# Fitting a nanobody to a TPR repeat protein

The surface this nanobody covers is mostly helical, with a few loop residues alongside. It belongs to a TPR repeat-containing protein from Planctomycetota, and it mixes aromatic and aliphatic side chains with glutamates and other polar groups.

Target sequence, which may be one domain of the protein: MSRREKIEAMLVDDPTDTFLRYSLAMEFRSEGNSEQSLEKLGELTRDKEPYVPAFFMAGQQLVELGRVDEARGMLRDGIEEARRQGNSHAAAEMSELLASLGSLGEGSDADEDDDL

Starting nanobody: QVKLQQSGGGLVQPGGSLRLSCAASESLSNFLIAGWYRQAPGNQRELVATITLGSTTNYADSVKGRFTISRDNAKNTVYLQMNNLEPGDTAVYYCNLVYAKSFSRTEKYWGQGTQVTVSS

Predicted starting complex, target first:
């Protein structure tokens, strides 16, 4: 069985498992199916208890696709959520990636900068 | 281990131009973001320009219209074309490649630095 087929089989028995859903999204990414991967990650960011790694990985894929304004939004939302959950490490990692996109002093003002 | 070899730089008069080069030891398509940073004495390292794998560019306000980042995938090389140089552009310039392969981590690789001096 392929790794994706193994994960899908496990999801039959445990369809809401956050890690299995995340693992499936990562398999779609590795197969080059970015839209399916982003869809699954987006679902994880909208869970009642949002899964912080999903923001980070969605942000990375959006950068790969040249969708940089969407990547900035995803990373900012992820930083905010990571801080609410007390996950300072994840907030720092996403902040570092966001800074590498050329967000000069961004993080407090939703200015009408075209970088959105 | 990814290695970055920088070249270019030197002494130039105000209004002059320089082109910095940064050759990577592996394909540029492996890196999510390529960028140029600079550090003047007594200052923190600051972002100058970035180009993403998707070819989106971004520039510091102080260099917009004067500097251009580009890449040549056939040569695995990132460039910074610097025009209309000013004394305030004097710094050590570093190229940077961002590699995002691991779960929840990025890896950054830095070139050795190239001095640019703008002086009459």
């Amino acid at each position: 069985m392929s790794r994706r087929e193994k994960i899908e089989a496990m999801l039959v028995d445990d369809p809401t498992d956050t890690f299995l859903r995340y693992s499936l999204a990562m398999e779609f990414r590795s197969e080059g199916n970015s839209e399916q991967s982003l869809e699954k990650l987006g679902e994880l960011t909208r869970d009642k208890e949002p899964y912080v790694p999903a923001f980070f990985m969605a942000g990375q894929q959006l950068v790969e696709l040249g969708r940089v304004d969407e990547a900035r939004g995803m990373l900012r939302d992820g930083i905010e959520e990571a801080r609410r959950q007390g996950n300072s490490h994840a907030a720092a990692e996403m902040s570092e990636l966001l800074a590498s996109l050329g967000s000069l002093g961004e993080g407090s003002d939703a200015d009408e900068d075209d970088d959105l | 281990q990814v290695k970055l070899q920088q070249s270019g730089g030197g002494l130039v008069q105000p209004g002059g131009s320089l082109r910095l080069s940064c050759a990577a030891s592996e394909s540029l398509s492996n890196f999510l973001i390529a960028g140029w940073y600079r550090q003047a004495p007594g200052n923190q390292r600051e972002l100058v320009a970035t180009i993403t794998l998707g070819s989106t560019t971004n520039y510091a306000d102080s260099v917009k219209g004067r500097f251009t980042i580009s890449r040549d995938n056939a040569k695995n090389t990132v460039y910074l074309q610097m025009n209309n140089l000013e004394p305030g552009d004097t710094a050590v310039y570093y190229c940077n490649l961002v590699y995002a392969k691991s779960f929840s981590r990025t890896e950054k690789y830095w070139g050795q630095g190239t001095q640019v001096t703008v002086s009459s």

Residues are numbered sequentially along each chain, not by an antibody scheme. Each mutant is made from the template, meaning the best nanobody so far, and is compared with it. All structures and changes in binding come from computation, not measurement.

## Mutant 1: K108S

Q: K108, in the binder's CDR3 loop, only grazes target E96 and S100. What happens when it is shortened to serine?

A: Predicted binding is weaker, and the starting design remains the template. The mutant has no reliable pose from which to read contacts. A long, positive side chain may be useful near the acidic target E96 even when contact is light.

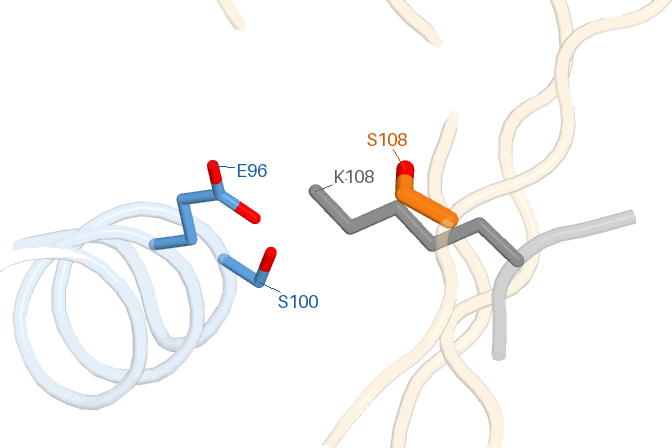
K108S beside target E96 and S100, with the old side chain in gray, the new one in orange and target residues in blue. Dashes in these pictures mark polar contacts in a single prediction; the text counts only contacts that most of the models share.

## Mutant 2: S104M

Q: S104 in CDR3 makes faint contact with target F56 and E93. How does methionine fare in its place?

A: Predicted binding is much stronger, and S104M joins the template. The methionine rests against target P53, F56 and A90, while binder K108 gains a hydrogen bond to target S100. A flexible, nonpolar side chain probably covers a hydrophobic patch that serine is too short and polar to use.

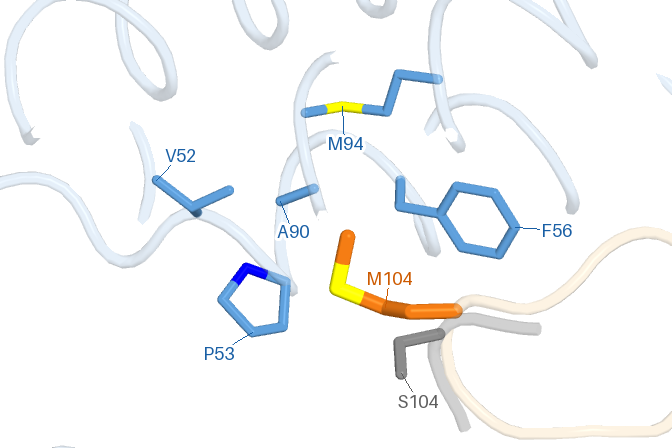
S104M with target V52, P53, F56, A90 and M94.

## Mutant 3: G54E

Q: G54 in CDR2 forms a backbone-to-backbone hydrogen bond with target E64. What does glutamate do here?

A: The mutation is computed to be unfavorable, so glycine stays. The glutamate lies against target L65, but the backbone bond disappears and binder T52 loses contact with target V63. Making room for a long side chain may unseat the loop, and repulsion from target E64 could add to the cost.

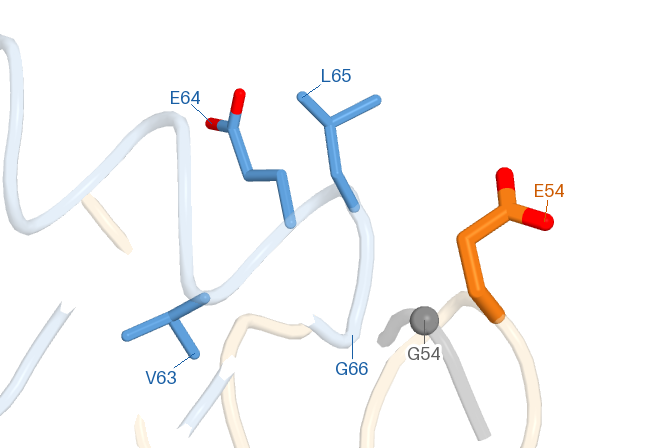
G54E beside target V63, E64, L65 and G66.

## Mutant 4: T56I and V98I

Q: T56 in CDR2 hydrogen-bonds to the backbone of target G66 and leans on target V68, while V98 in CDR3 just reaches target S100. What if both become isoleucine?

A: Predicted binding is much weaker, and neither mutation is kept. Binder I56 contacts target G66 and V68 but has no hydroxyl for the hydrogen bond. Binder I98 settles against target S100, which loses its bond to binder K108. Trading polar bonds for nonpolar contact may be the problem, though the two mutations cannot be judged separately.

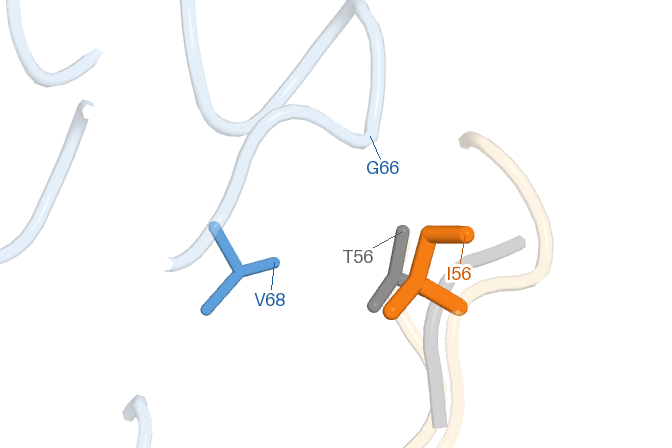
T56I with target G66 and V68.

## Mutant 5: T50K and T56S

Q: T50 in CDR2 brushes target S100 and L101, and binder T56 engages target G66 and V68. How does the design respond to lysine at 50 with serine at 56?

A: The pair is computed to be strongly unfavorable and is dropped. No dependable pose emerges, so contacts cannot explain the result. Lysine may be too long and charged for its surroundings, or the methyl group lost at 56 may matter.

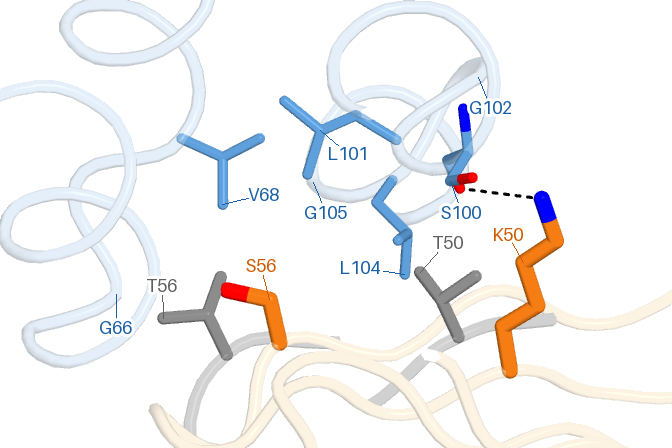
T50K and T56S among target G66, V68, S100, L101, G102, L104 and G105.

## Mutant 6: A100P

Q: The backbone of A100 in CDR3 hydrogen-bonds to target Q60. What is the effect of proline?

A: Predicted binding is stronger, and A100P is carried forward with S104M. The hydrogen bond is gone and proline only skims target Q60, so contacts do not account for the gain. Proline restricts backbone rotation and may hold CDR3 in a shape that suits the target.

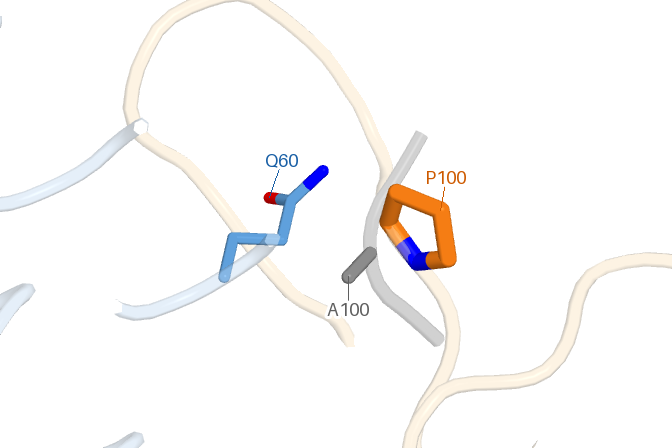
A100P next to target Q60.

## Mutant 7: T50A

Q: In the current template, T50 in CDR2 has only marginal contact with target S100 and L104. What follows from trimming it to alanine?

A: The mutant has much weaker predicted binding, and threonine is retained. Alanine keeps just a light touch on target L104, too small a contact change to explain the loss. The branched, hydroxyl-bearing threonine may support neighboring binder residues.

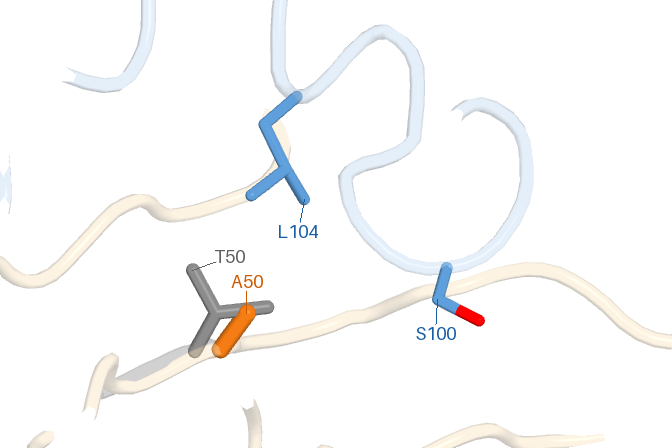
T50A with target S100 and L104.

## Mutant 8: R105H

Q: R105 in CDR3 forms a salt bridge with target E93. How does histidine compare?

A: Predicted binding is about the same, and the template keeps arginine. Histidine hydrogen-bonds to target E93 and lies against it, which seems to make up for the salt bridge. A full positive charge is apparently not required here.

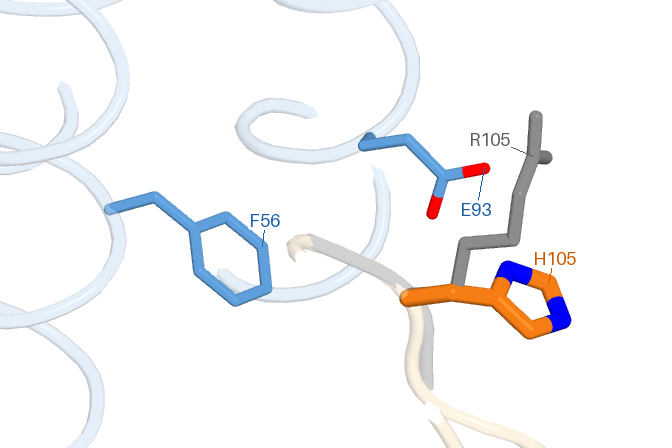
R105H near target F56 and E93.

## Mutant 9: F103L

Q: The ring of F103 in CDR3 sits against target Y22 and P53. What happens with leucine instead?

A: This is computed to be highly unfavorable, so phenylalanine stays. Leucine touches the same two residues. Elsewhere, binder M104 gains contact with target M94, and binder N58 loses target L104. A flat aromatic ring probably fits the tyrosine and proline rings better than a branched side chain does.

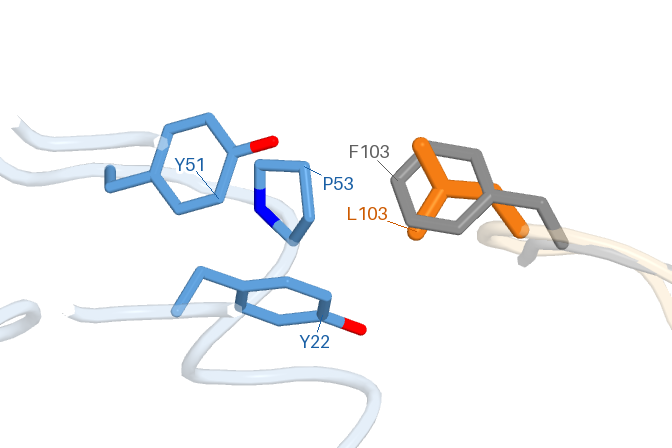
F103L with target Y22, Y51 and P53.

## Mutant 10: F103Q

Q: Suppose binder F103, the partner of target Y22 and P53, becomes glutamine. What is the result?

A: Binding is predicted to be weaker, and the template is unchanged. Glutamine makes no lasting contact with the target. Its polar amide is likely a poor match for a surface of rings.

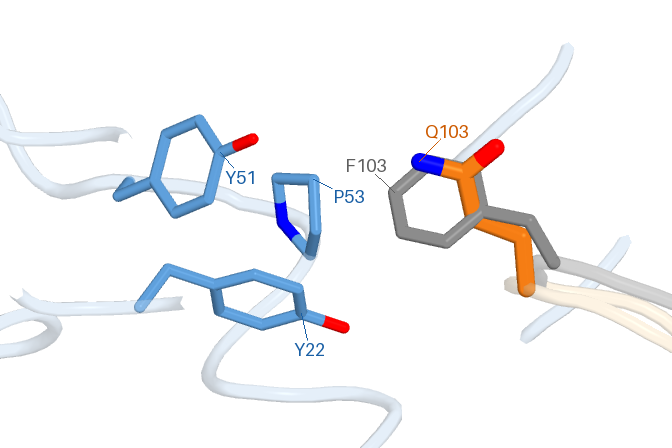
F103Q with target Y22, Y51 and P53.

## Mutant 11: G54Y

Q: G54 in CDR2 meets target E64 backbone to backbone. How does tyrosine do at this position?

A: It is computed to be unfavorable and is not adopted. Tyrosine keeps the backbone bond and contacts target E64 and L65, while binder K108 gains a bond to the backbone of target E96. However, binder T56 loses its bond to target G66, and binder I33 leaves target S100. As with glutamate, a large side chain seems to gain local contact at its neighbors' expense.

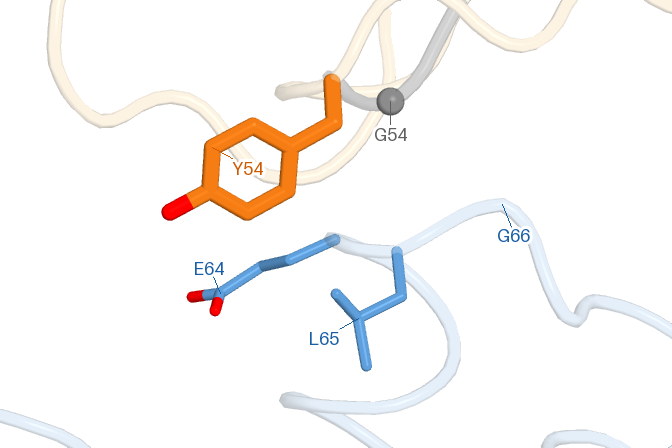
G54Y beside target E64, L65 and G66.

## Mutant 12: M104S

Q: M104 in CDR3 covers target P53, F56 and A90. With proline now at binder position 100, what does a return to serine do?

A: Predicted binding becomes far weaker, so methionine remains. The mutant cannot be placed on the target with confidence. This mirrors mutant 2 and suggests that the proline does not remove the need for hydrophobic contact at 104.

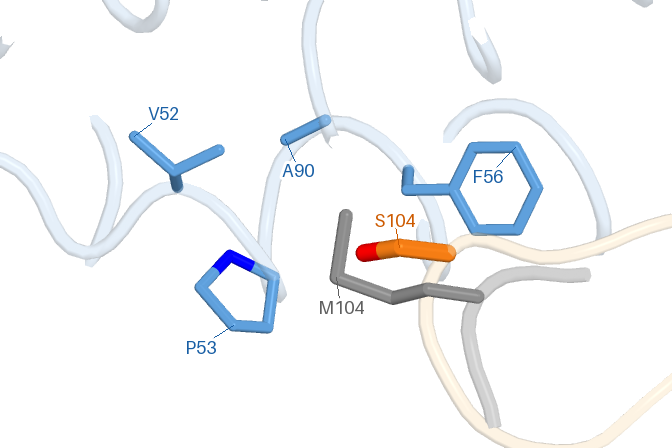
M104S with target V52, P53, F56 and A90.

## Mutant 13: L32N

Q: L32 in CDR1 lies against target Q60 and E64. What comes of swapping in asparagine, which is similar in size but polar?

A: The swap is computed to be very unfavorable, and leucine is kept. With no trustworthy pose, the cause is uncertain. Glutamine and glutamate have nonpolar stems beneath their polar tips, and leucine may cover these in a way asparagine cannot.

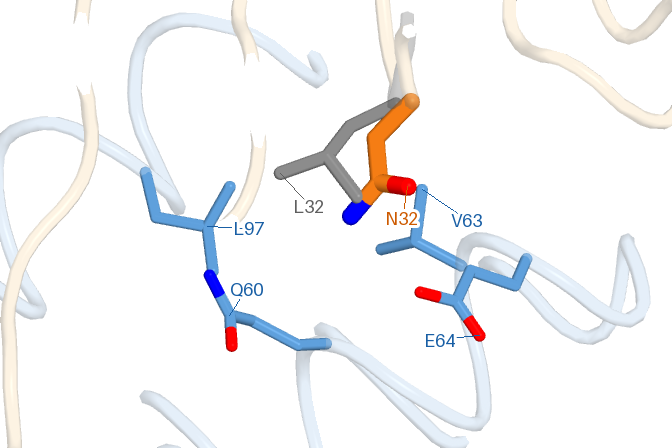
L32N among target Q60, V63, E64 and L97.

## Mutant 14: L53H

Q: L53 in CDR2 also rests on target E64. What does histidine do there?

A: Predicted binding is essentially unchanged, and leucine stays in the template. Histidine contacts the same target glutamate, suggesting that this position does not need a strictly nonpolar side chain.

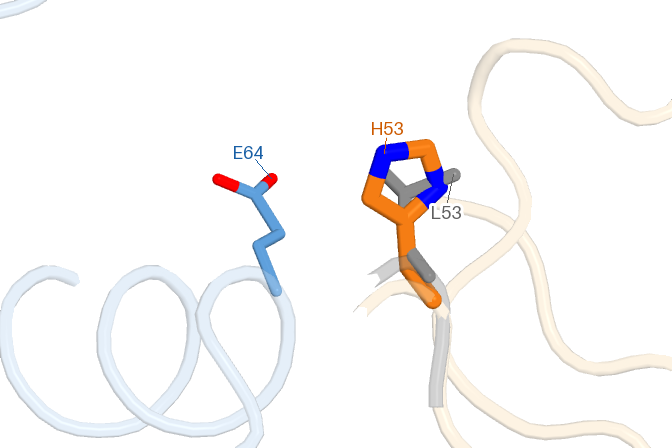
L53H next to target E64.

## Mutant 15: F103Y

Q: Tyrosine adds a hydroxyl to binder F103, whose ring contacts target Y22 and P53. How does this mutant fare?

A: Its predicted binding is weaker, and the mutation is set aside. Tyrosine loses target Y22 and scarcely reaches target P53. The hydroxyl may be hard to accommodate and so displace the ring. Being aromatic is apparently not enough.

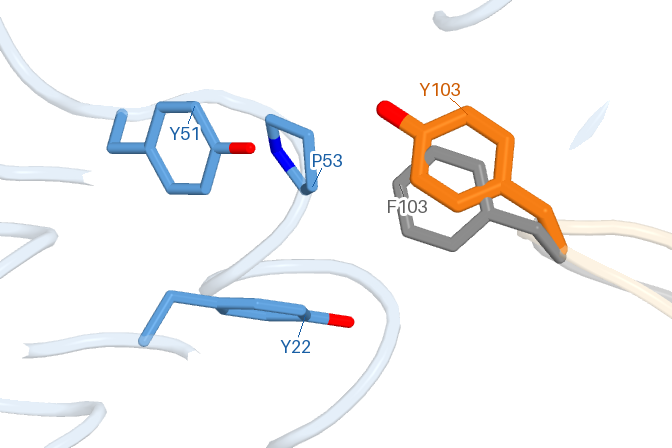
F103Y with target Y22, Y51 and P53.

## Mutant 16: L53F

Q: What if binder L53, lying against target E64, is enlarged to phenylalanine?

A: The change is computed to be roughly neutral and is not carried forward. The ring contacts target E64 as leucine and histidine do. The position probably has room for different shapes but offers no extra surface to reward them.

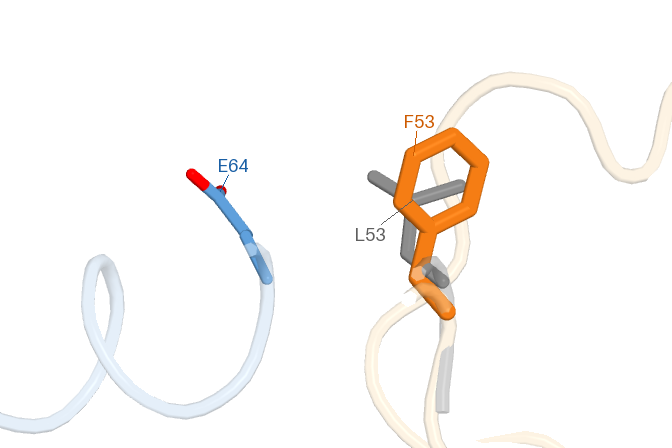
L53F next to target E64.

## Mutant 17: G54S and T106I

Q: G54 in CDR2 has its backbone bond to target E64, and T106 in CDR3 lightly touches target F56, E93 and L97. What do serine at 54 and isoleucine at 106 do together?

A: Predicted binding is stronger, and both mutations enter the template. Serine keeps the backbone bond, adds hydrogen bonds to the backbone of target E64, L65 and G66, and nestles against L65. Isoleucine contacts target F56, E96 and L97, and its backbone bonds to target E93. Binder K108 gains packing and a hydrogen bond with target E96, although binder I33 loses target S100 and binder T56 loses its bond to target G66.

Serine may be small enough to fit where larger residues disturb the loop, and isoleucine may bury more nonpolar surface. Either or both could supply the gain.

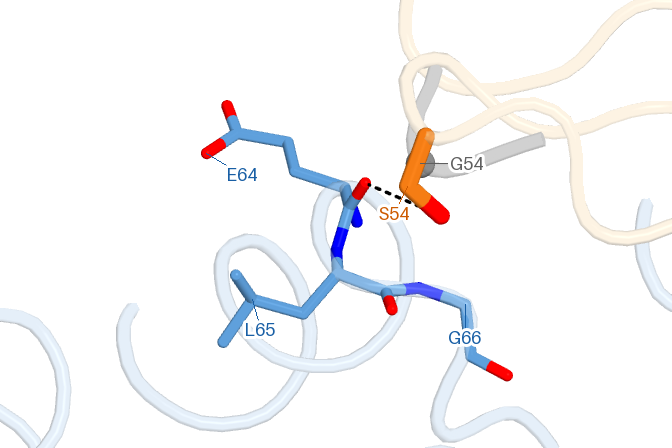
G54S beside target E64, L65 and G66.

## Mutant 18: S54Y and M104Y

Q: Binder S54 bonds to the target backbone from E64 to G66, and binder M104 sits on target P53, F56 and A90. What if both become tyrosine?

A: Much weaker binding is predicted, and the template stands. Binder Y54 touches target E64, L65 and G66 without the hydrogen bonds, while binder Y104 keeps methionine's partners. The pose shifts: binder L47 leaves target L104, and binder T52 and T56 leave target G66, though binder I33 and T56 pick up target S100 and V68, respectively. The added bulk probably forces a poorer fit. Tyrosine at 54 is also unfavorable in the prediction for mutant 11, but each mutation's share here is unknown.

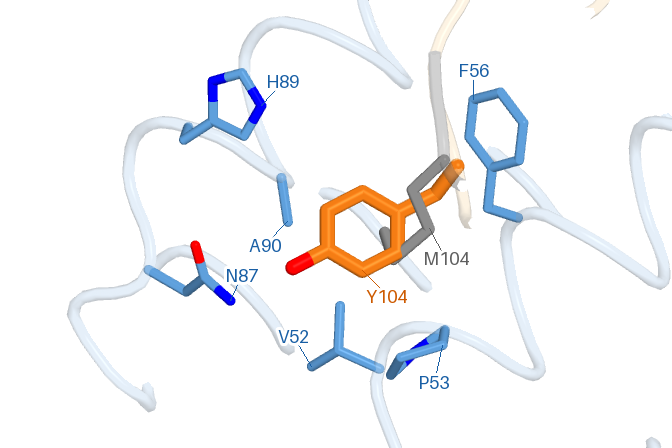
M104Y with target V52, P53, F56, N87, H89 and A90.

## Mutant 19: I106N

Q: I106 in CDR3 contacts target F56, E96 and L97 and makes a backbone hydrogen bond to target E93. How does asparagine compare?

A: Predicted binding hardly moves, and isoleucine is retained. Asparagine gives up those contacts for a hydrogen bond to target Q60, so polar and nonpolar contacts may serve about equally here. This hints that serine matters in mutant 17, but G54S is never tested alone.

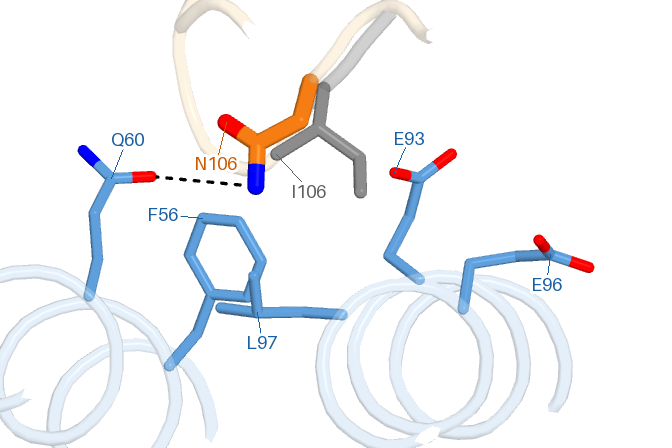
I106N among target F56, Q60, E93, E96 and L97.

## The final design

The best design overall is mutant 17, which carries G54S, A100P, S104M and T106I. Its predicted binding is much stronger than that of the starting nanobody, and its interface is modelled with confidence.

Final sequence: QVKLQQSGGGLVQPGGSLRLSCAASESLSNFLIAGWYRQAPGNQRELVATITLSSTTNYADSVKGRFTISRDNAKNTVYLQMNNLEPGDTAVYYCNLVYPKSFMRIEKYWGQGTQVTVSS

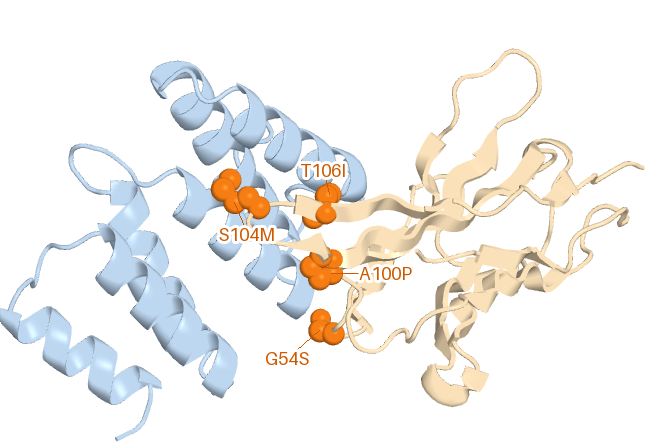
The final complex, with the target in pale blue, the binder in pale orange and side chains that differ from the start as orange spheres.

## What this target wants from a binder

The predictions favor well-fitted hydrophobic side chains in CDR3: phenylalanine at 103 against target Y22 and P53, and methionine at 104 against target P53, F56 and A90. They also favor proline at binder position 100, perhaps for loop shape, and lysine at 108, which in the final model forms a salt bridge with target E96 and a hydrogen bond to target S100.

In the other loops, they favor leucine at 32 against target Q60 and E64, threonine at 50, and a small residue at 54 that bonds to the target backbone. Threonine at 56 is worth keeping, though it is only ever changed alongside another residue. Binder positions 53, 105 and 106 tolerate some variety.

The changes to avoid, according to the predictions, are glutamate or tyrosine at 54, serine at 104 or 108, asparagine at 32, alanine at 50, and even close substitutes for phenylalanine at 103.